# A minibinder against a pentapeptide repeat protein

The starting design is a 66-residue minibinder that lays its first two helices against a surface made mostly of loops. Its target is a pentapeptide repeat-containing protein from Bacteroidota. All structures here are models, and the effects on binding are computed estimates that no experiment has tested.

Target sequence: MPKPIIEDQRFLDVDYGAQPLPTGTYENCTFINCSFAGADLGGRHFADCVFEHCDLSLAKTVETAFRTVSFQHCKMLGLRFEDCNPFLLAVDFADCTLNFSTFYQVKLKQARFRQCQLEEVDFTDAQLPDAVFAACNLQRAVFENTVLKNADFRTAYAYRIDPEQNQIRKAKFSLSGVAGLLGKYGIVIE

Starting design: MEYEIKLNNGEVYNLTLSEAFSKLRKKISVEEYRELHAKFAPKYVKGVSKEEISKALSEAFNIVFQ

Predicted structure:
Amino acid sequence: MPKPIIEDQRFLDVDYGAQPLPTGTYENCTFINCSFAGADLGGRHFADCVFEHCDLSLAKTVETAFRTVSFQHCKMLGLRFEDCNPFLLAVDFADCTLNFSTFYQVKLKQARFRQCQLEEVDFTDAQLPDAVFAACNLQRAVFENTVLKNADFRTAYAYRIDPEQNQIRKAKFSLSGVAGLLGKYGIVIE
Amino acid sequence: MEYEIKLNNGEVYNLTLSEAFSKLRKKISVEEYRELHAKFAPKYVKGVSKEEISKALSEAFNIVFQ
Repeated sequence: MPKPIIEDQRFLDVDYGAQPLPTGTYENCTFINCSFAGADLGGRHFADCVFEHCDLSLAKTVETAFRTVSFQHCKMLGLRFEDCNPFLLAVDFADCTLNFSTFYQVKLKQARFRQCQLEEVDFTDAQLPDAVFAACNLQRAVFENTVLKNADFRTAYAYRIDPEQNQIRKAKFSLSGVAGLLGKYGIVIE
Repeated sequence: MEYEIKLNNGEVYNLTLSEAFSKLRKKISVEEYRELHAKFAPKYVKGVSKEEISKALSEAFNIVFQ
């Protein structure tokens, strides 16, 4: 039996850890001040959805689909985006905390992160061409074998990116932040 | 935050959680990595003691790096 389609709904103040979100496809839905902390989102599909002031930390995302989904003011600690369904995966984040989340081998064309905390996020083997990291804290974020062609780091801070282990052609850095490309050499920059 | 990781052979690492996982991932299967991350993520999110995390990481490293 096909799974239900839920369209054009607003969900407010729900604890989906206690009341599991029904399996289905959610199109043009908005989740406001909802908790998905530790919740099983496996197999749910979200298209053109917005999550505002939600907590999705440690949510299980096996085959979860996010197709043109915006997260705004969300707490999203320890998520594994590599477990998501990769077909048309498209997400953007504004004012979110994603510390210790992983994007291992994930492809996100033109990903946008704005005013996010991205401490210890793992981007190993990720493909992030044209990504924008606007005013993001990238302290201890991991970039290994990461495609960052044309990516914009001009307002990001605290990153360390080895230019020899990452594809950074035409990536943009501020003068004050470019030192983050030199960490491997152990030099002192004051 | 860095965690002290003590191997049985006397070696000591001081690594962030991400750095520790990066080293472990290179030596284990994808499925083993997912299980390890699932075990550790709640500890990170809930803020268990630094010592508790260090002990768990040391156990993992001693299994993987013998």

The binder's Leu17, Phe21, His37, Ala41 and Tyr44 gather around the target's Phe100. Binder Arg25, Lys26 and Arg34 form salt bridges with target Asp122, Glu144 and Asp83, respectively. Each variant makes swaps in the parent sequence, meaning the best binder so far, and is compared with it.

1. Binder Ile53, in helix 3, has no steady contact with the target. What does I53M do? Prediction: Computed binding goes up sharply, and this variant becomes the parent sequence. Met53 makes no steady contact either, but binder Phe40 now rests on target Phe100. The flexible methionine may act indirectly, by adjusting how the helices pack.

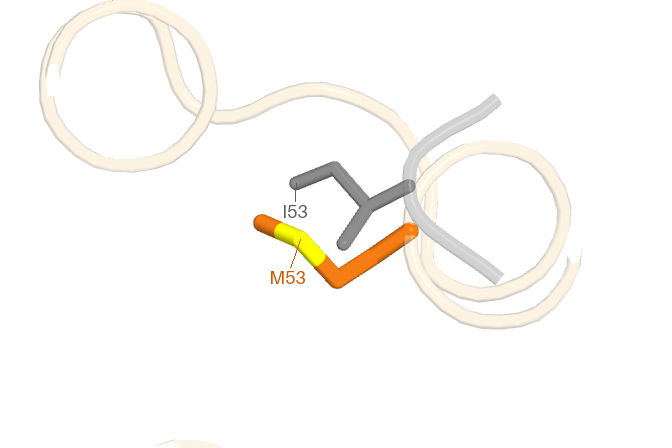
I53M, with the old side chain gray and the new one orange; target residues, blue in the close-ups, are too distant to appear here. The close-ups each come from a single predicted structure, whose polar contacts are dashed; the discussion ignores those that don't recur across predictions.

2. In helix 2, binder Ala41 lies against target Phe100. How does A41P fare? Prediction: The swap is predicted to weaken binding greatly and is dropped. No reliable bound arrangement emerges. Proline lacks the backbone NH that a helix uses for hydrogen bonding, so it probably distorts this stretch.

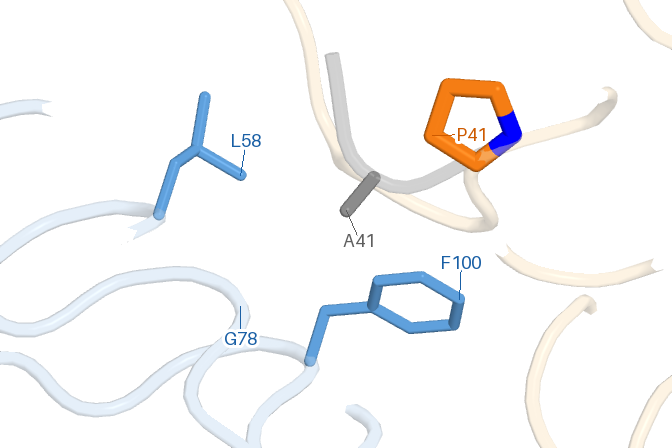
A41P laid onto the parent's pose, with target Leu58, Gly78 and Phe100.

3. Binder Ser22, in helix 1, hydrogen-bonds to target Glu144. What follows from S22D? Prediction: The predicted effect is strongly negative, so the parent sequence stays. Asp22 puts a negative charge beside Glu144. Repulsion may shift the binder, whose Arg25 loses a hydrogen bond to target Thr124 while its Phe40 leaves target Phe100.

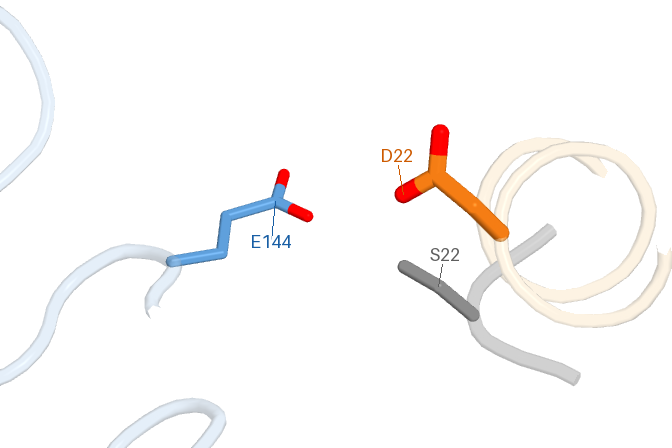
S22D beside target Glu144.

4. Binder Glu2 has no steady contact, Thr16 rests on target Arg140, Ser18 hydrogen-bonds to target Glu120 and Arg140, and Ala38 grazes target Arg80. What happens with E2K, T16S, S18A and A38V? Prediction: Computed binding goes up, and all four swaps carry forward. Ala18 keeps the backbone hydrogen bond to Glu120 and packs against both Glu120 and Arg140. The salt bridge to target Glu144 passes from binder Lys26 to Arg25. No single swap can be credited.

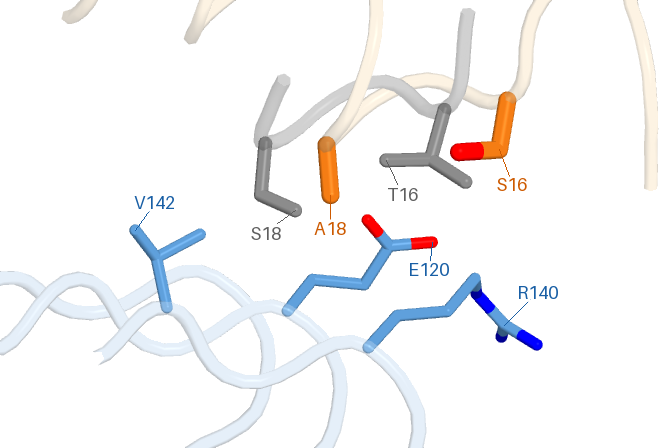
S18A and T16S with target Glu120, Arg140 and Val142.

5. Binder Ser16 brushes target Arg140, Arg25 pairs with target Asp122 and Glu144, and Ala41 and Tyr44 touch target Phe100. What about S16T, R25K, A41Y and Y44N? Prediction: The predicted effect is large and negative, and the variant is set aside. Its placement is uncertain. Tyrosine may crowd position 41 while asparagine removes an aromatic contact, but these causes cannot be separated.

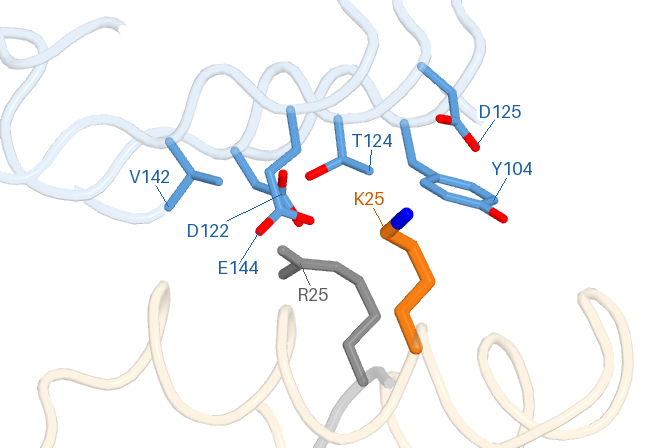
R25K among target residues including Tyr104, Asp122 and Glu144.

6. In helix 2, binder Val38 just reaches target Arg80, and Pro42 sits on target Leu58. Where do V38T and P42I lead? Prediction: The pair is predicted to strengthen binding greatly and enters the parent sequence. Thr38 hydrogen-bonds to Arg80, and Ile42 keeps the Leu58 contact. Binder Tyr33 now meets Arg80, and binder Arg25 trades target Thr124 for a salt bridge to target Glu82. Both the new hydroxyl and a more regular helix without proline could contribute.

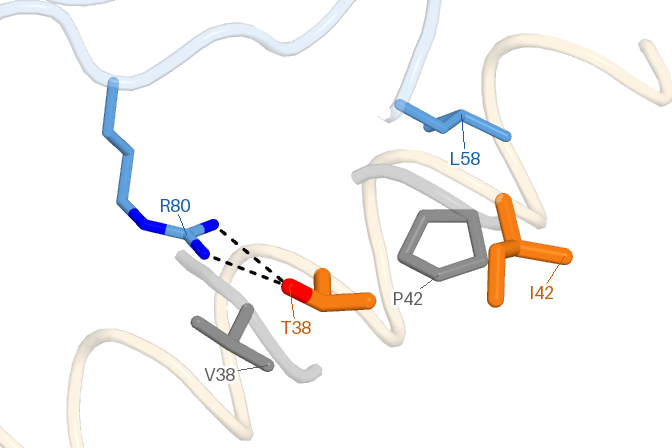
P42I and V38T with target Leu58 and Arg80.

7. Around the start of helix 1, binder Ser16, Leu17 and Ala18 hydrogen-bond to target Glu120, while Glu19 skims target Val142. What comes of S16N, L17F, A18G and E19F? Prediction: Computed binding goes down steeply, and none is kept. The backbone bonds to Glu120 survive, but Asn16 loses its hydrogen bond there and Gly18 its packing. Glycine may also loosen the helix.

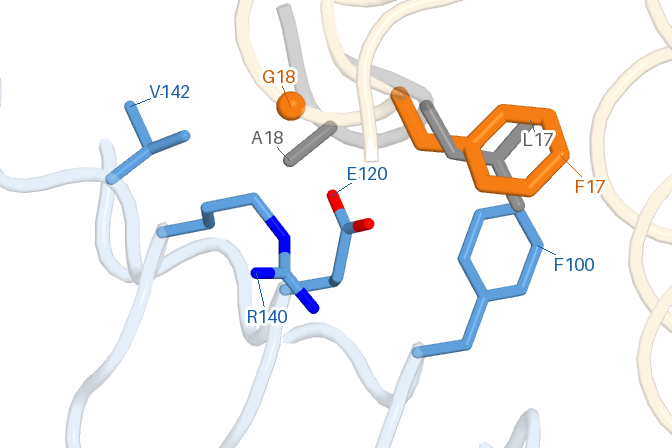
L17F and A18G with target Phe100, Glu120, Arg140 and Val142.

8. Binder Ile42 leans on target Leu58. How does I42R compare? Prediction: Computed binding is about the same, so isoleucine stays. Arg42 still packs against Leu58, presumably through its hydrocarbon stem, although its charge lies near target Lys60. A branched side chain seems unnecessary here.

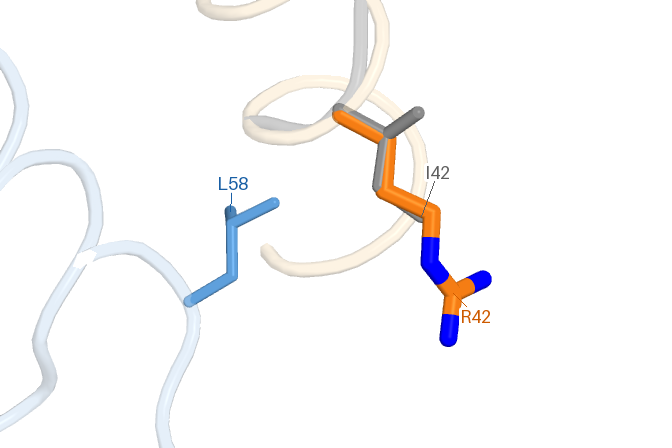
I42R beside target Leu58.

9. Binder Phe21 contacts target Phe100, Arg25 bridges target Glu82 and Asp122, and Ser22 and Lys26 graze target Glu144. What do F21E, S22D, R25K and K26L do? Prediction: They are predicted to weaken binding severely and are discarded. The model finds no dependable pose. Plausibly, glutamate suits the greasy Phe100 patch poorly, and Asp22 again repels Glu144.

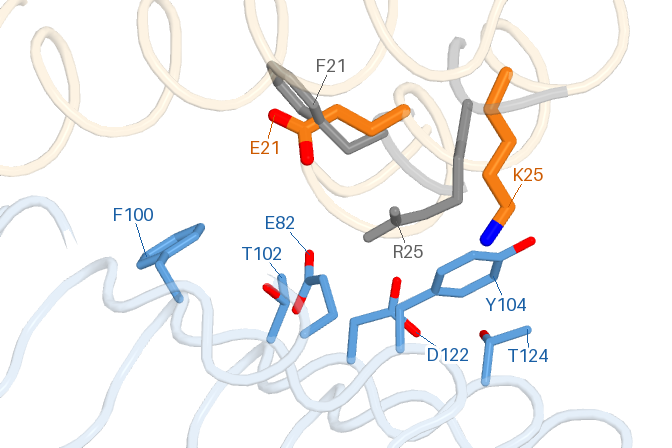
R25K and F21E with target residues including Glu82, Phe100 and Asp122.

10. Binder Leu17 touches target Phe100 and makes a backbone hydrogen bond to target Glu120. What is the effect of L17I? Prediction: The predicted effect is roughly neutral, and leucine remains. Ile17 packs against both residues but lacks the backbone bond, and binder Tyr44 loses its hydrogen bond to target Asn99. Extra packing may offset those losses.

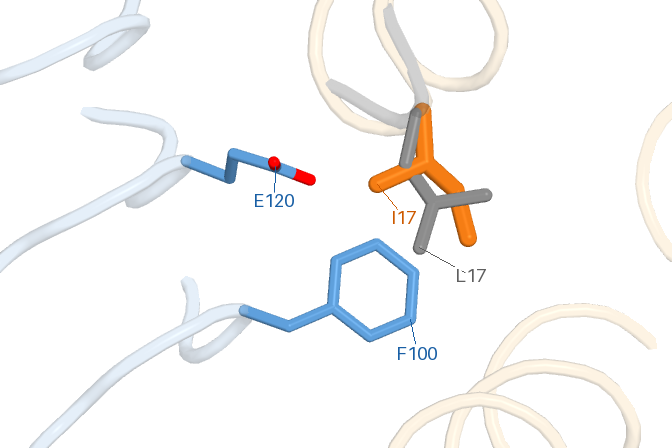
L17I with target Phe100 and Glu120.

11. Binder Leu17 and Phe40 touch target Phe100, Arg25 holds target Glu82 and Asp122, and Val45 meets target Leu58 and Leu77. How do L17F, R25I, F40M and V45I fare? Prediction: Computed binding goes far down, leaving the parent sequence in place. Ile25 still touches target Tyr104 but cannot form salt bridges, and neither Met40 nor binder Phe21 packs against Phe100. Lost charge pairing and lost packing probably both matter.

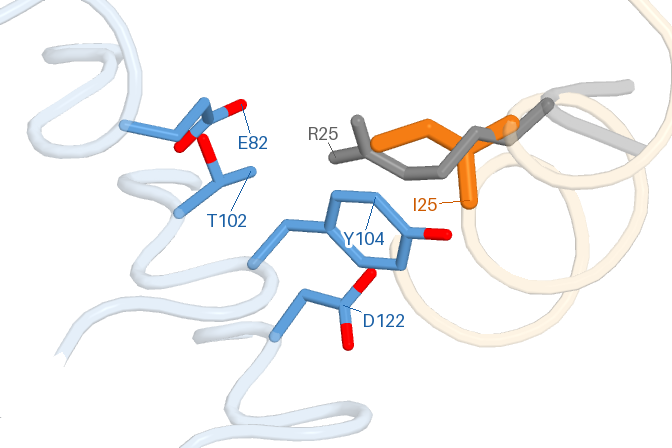
R25I with target Glu82, Thr102, Tyr104 and Asp122.

12. Binder Glu19 skims target Val142, Arg34 engages target Arg80 and Asp83, Ala41 touches target Phe100, and Ile42 touches target Leu58. What about E19K, R34L, A41S and I42E? Prediction: The predicted effect is heavily negative, and the swaps are dropped. Lys19 gains a salt bridge to target Glu144, but Leu34 loses Asp83 and Glu42 scarcely reaches Leu58. The losses along helix 2 appear to outweigh the gain.

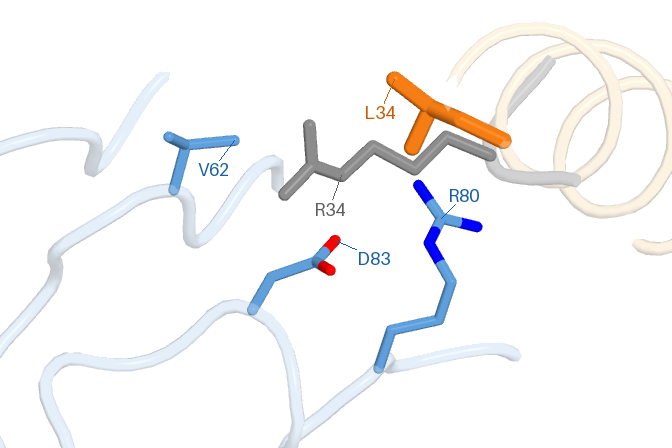
R34L with target Val62, Arg80 and Asp83.

13. Binder Leu17 and Phe21 lie against target Phe100, while Arg25 and Arg34 pair with the target's acids. What follows from L17E, F21H, R25F and R34A? Prediction: This set is predicted to weaken binding greatly and is not kept. No trustworthy pose results, perhaps because hydrophobic packing and charge pairing are undermined together.

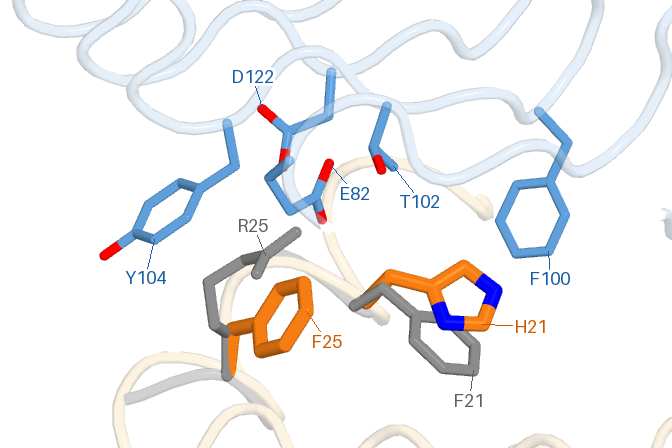
R25F and F21H laid onto the parent's pose, near target Glu82, Phe100, Tyr104 and Asp122.

14. Binder Arg34 forms a salt bridge with target Asp83 and packs against the like-charged target Arg80. What does R34Q do alone? Prediction: Computed binding hardly moves, and arginine stays. Gln34 keeps the packing and a backbone hydrogen bond to Arg80, and it hydrogen-bonds to Asp83. Relief from repulsion may balance the lost salt bridge.

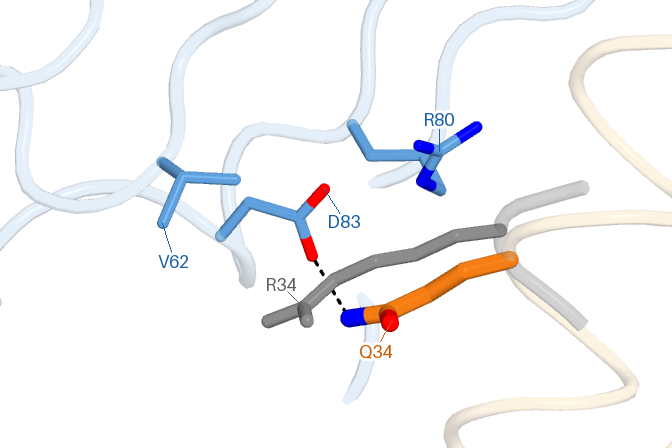
R34Q with target Val62, Arg80 and Asp83.

15. Binder Ser16 bonds to target Glu120, Leu17 touches target Phe100, Lys26 grazes target Glu144, and Arg34 pairs with target Asp83. Where do S16E, L17H, K26H and R34L lead? Prediction: Computed binding goes down sharply, and the parent sequence stands. Without a reliable pose, the reasons are tentative: Glu16 may repel Glu120, and Leu34 offers Asp83 no polar partner.

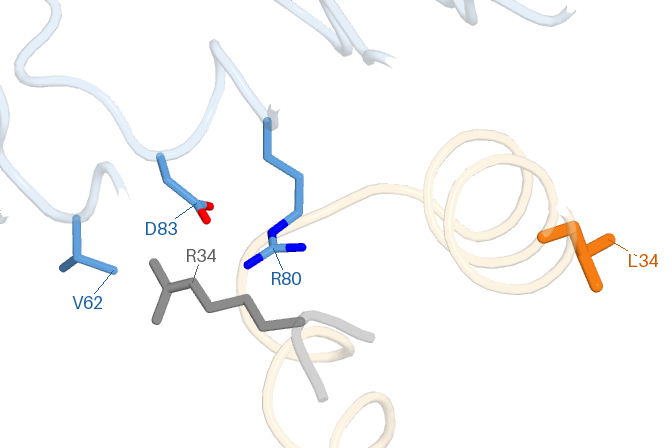
R34L laid onto the parent's pose, with target Val62, Arg80 and Asp83.

16. Binder Phe21 rests on target Phe100, Tyr33 and Arg34 on target Arg80, and Ile42 on target Leu58. What happens with F21Q, Y33R, R34L and I42F? Prediction: The predicted effect is strongly negative, so nothing carries forward. The binder cannot be placed with confidence. Gln21 removes an aromatic partner for Phe100 and Arg33 might repel Arg80, though neither effect is isolated.

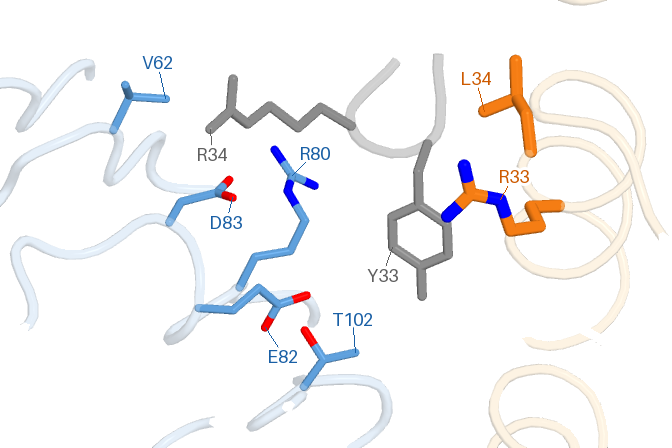
R34L and Y33R laid onto the parent's pose, near target Arg80, Glu82 and Asp83.

17. Binder Arg25 bridges target Glu82 and Asp122 and lies on target Tyr104. What does R25N do alone? Prediction: The swap is predicted to weaken binding, and arginine is retained. Asn25 makes neither salt bridge and only brushes Tyr104, which suggests that this site favors a long, positive side chain.

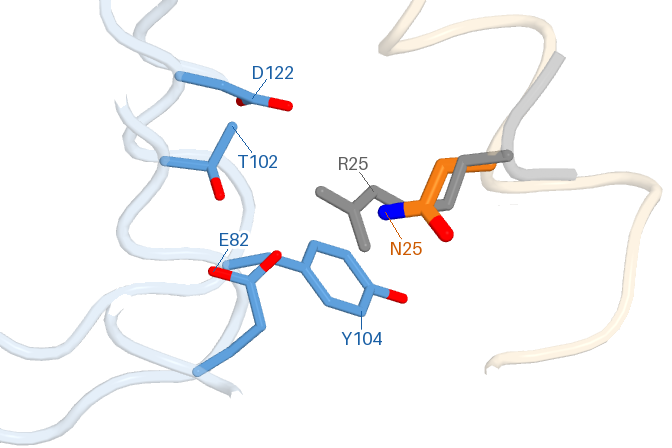
R25N with target Glu82, Thr102, Tyr104 and Asp122.

The best design overall is variant 6, with computed binding far above that of the starting design. Relative to the start, it carries E2K, T16S, S18A, A38T, P42I and I53M.

Final design: MKYEIKLNNGEVYNLSLAEAFSKLRKKISVEEYRELHTKFAIKYVKGVSKEEMSKALSEAFNIVFQ

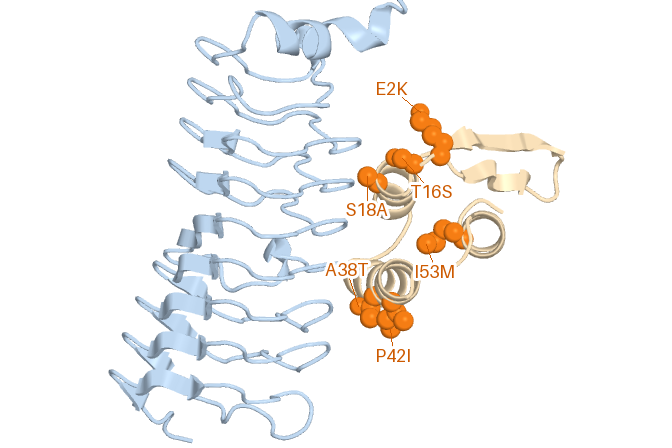
The final complex, with the target pale blue, the binder pale orange and the side chains that differ from the start as orange spheres.

What does this target want from a binder? The predictions favor a largely hydrophobic and aromatic cradle for target Phe100, built from binder Leu17, Phe21, His37, Phe40, a small Ala41 and Tyr44. Isoleucine also serves at position 17. Binder Ile42 and Val45 cover target Leu58, and arginine is tolerated at 42.

Around that cradle, the predictions favor matched polar groups. Binder Arg25 reaches target Glu82 and Asp122, arginine or glutamine at 34 meets target Asp83, and binder residues 16 to 18 hydrogen-bond to target Glu120. Binder Thr38 offers a hydroxyl to target Arg80, though its predicted benefit appears only together with Ile42. Away from the interface, methionine is favored at binder position 53.

The clearest things to avoid, according to the single swaps, are proline at 41, aspartate at 22 facing target Glu144, and a short neutral side chain at 25. With less certainty, the combined swaps also argue against polar or charged replacements around target Phe100.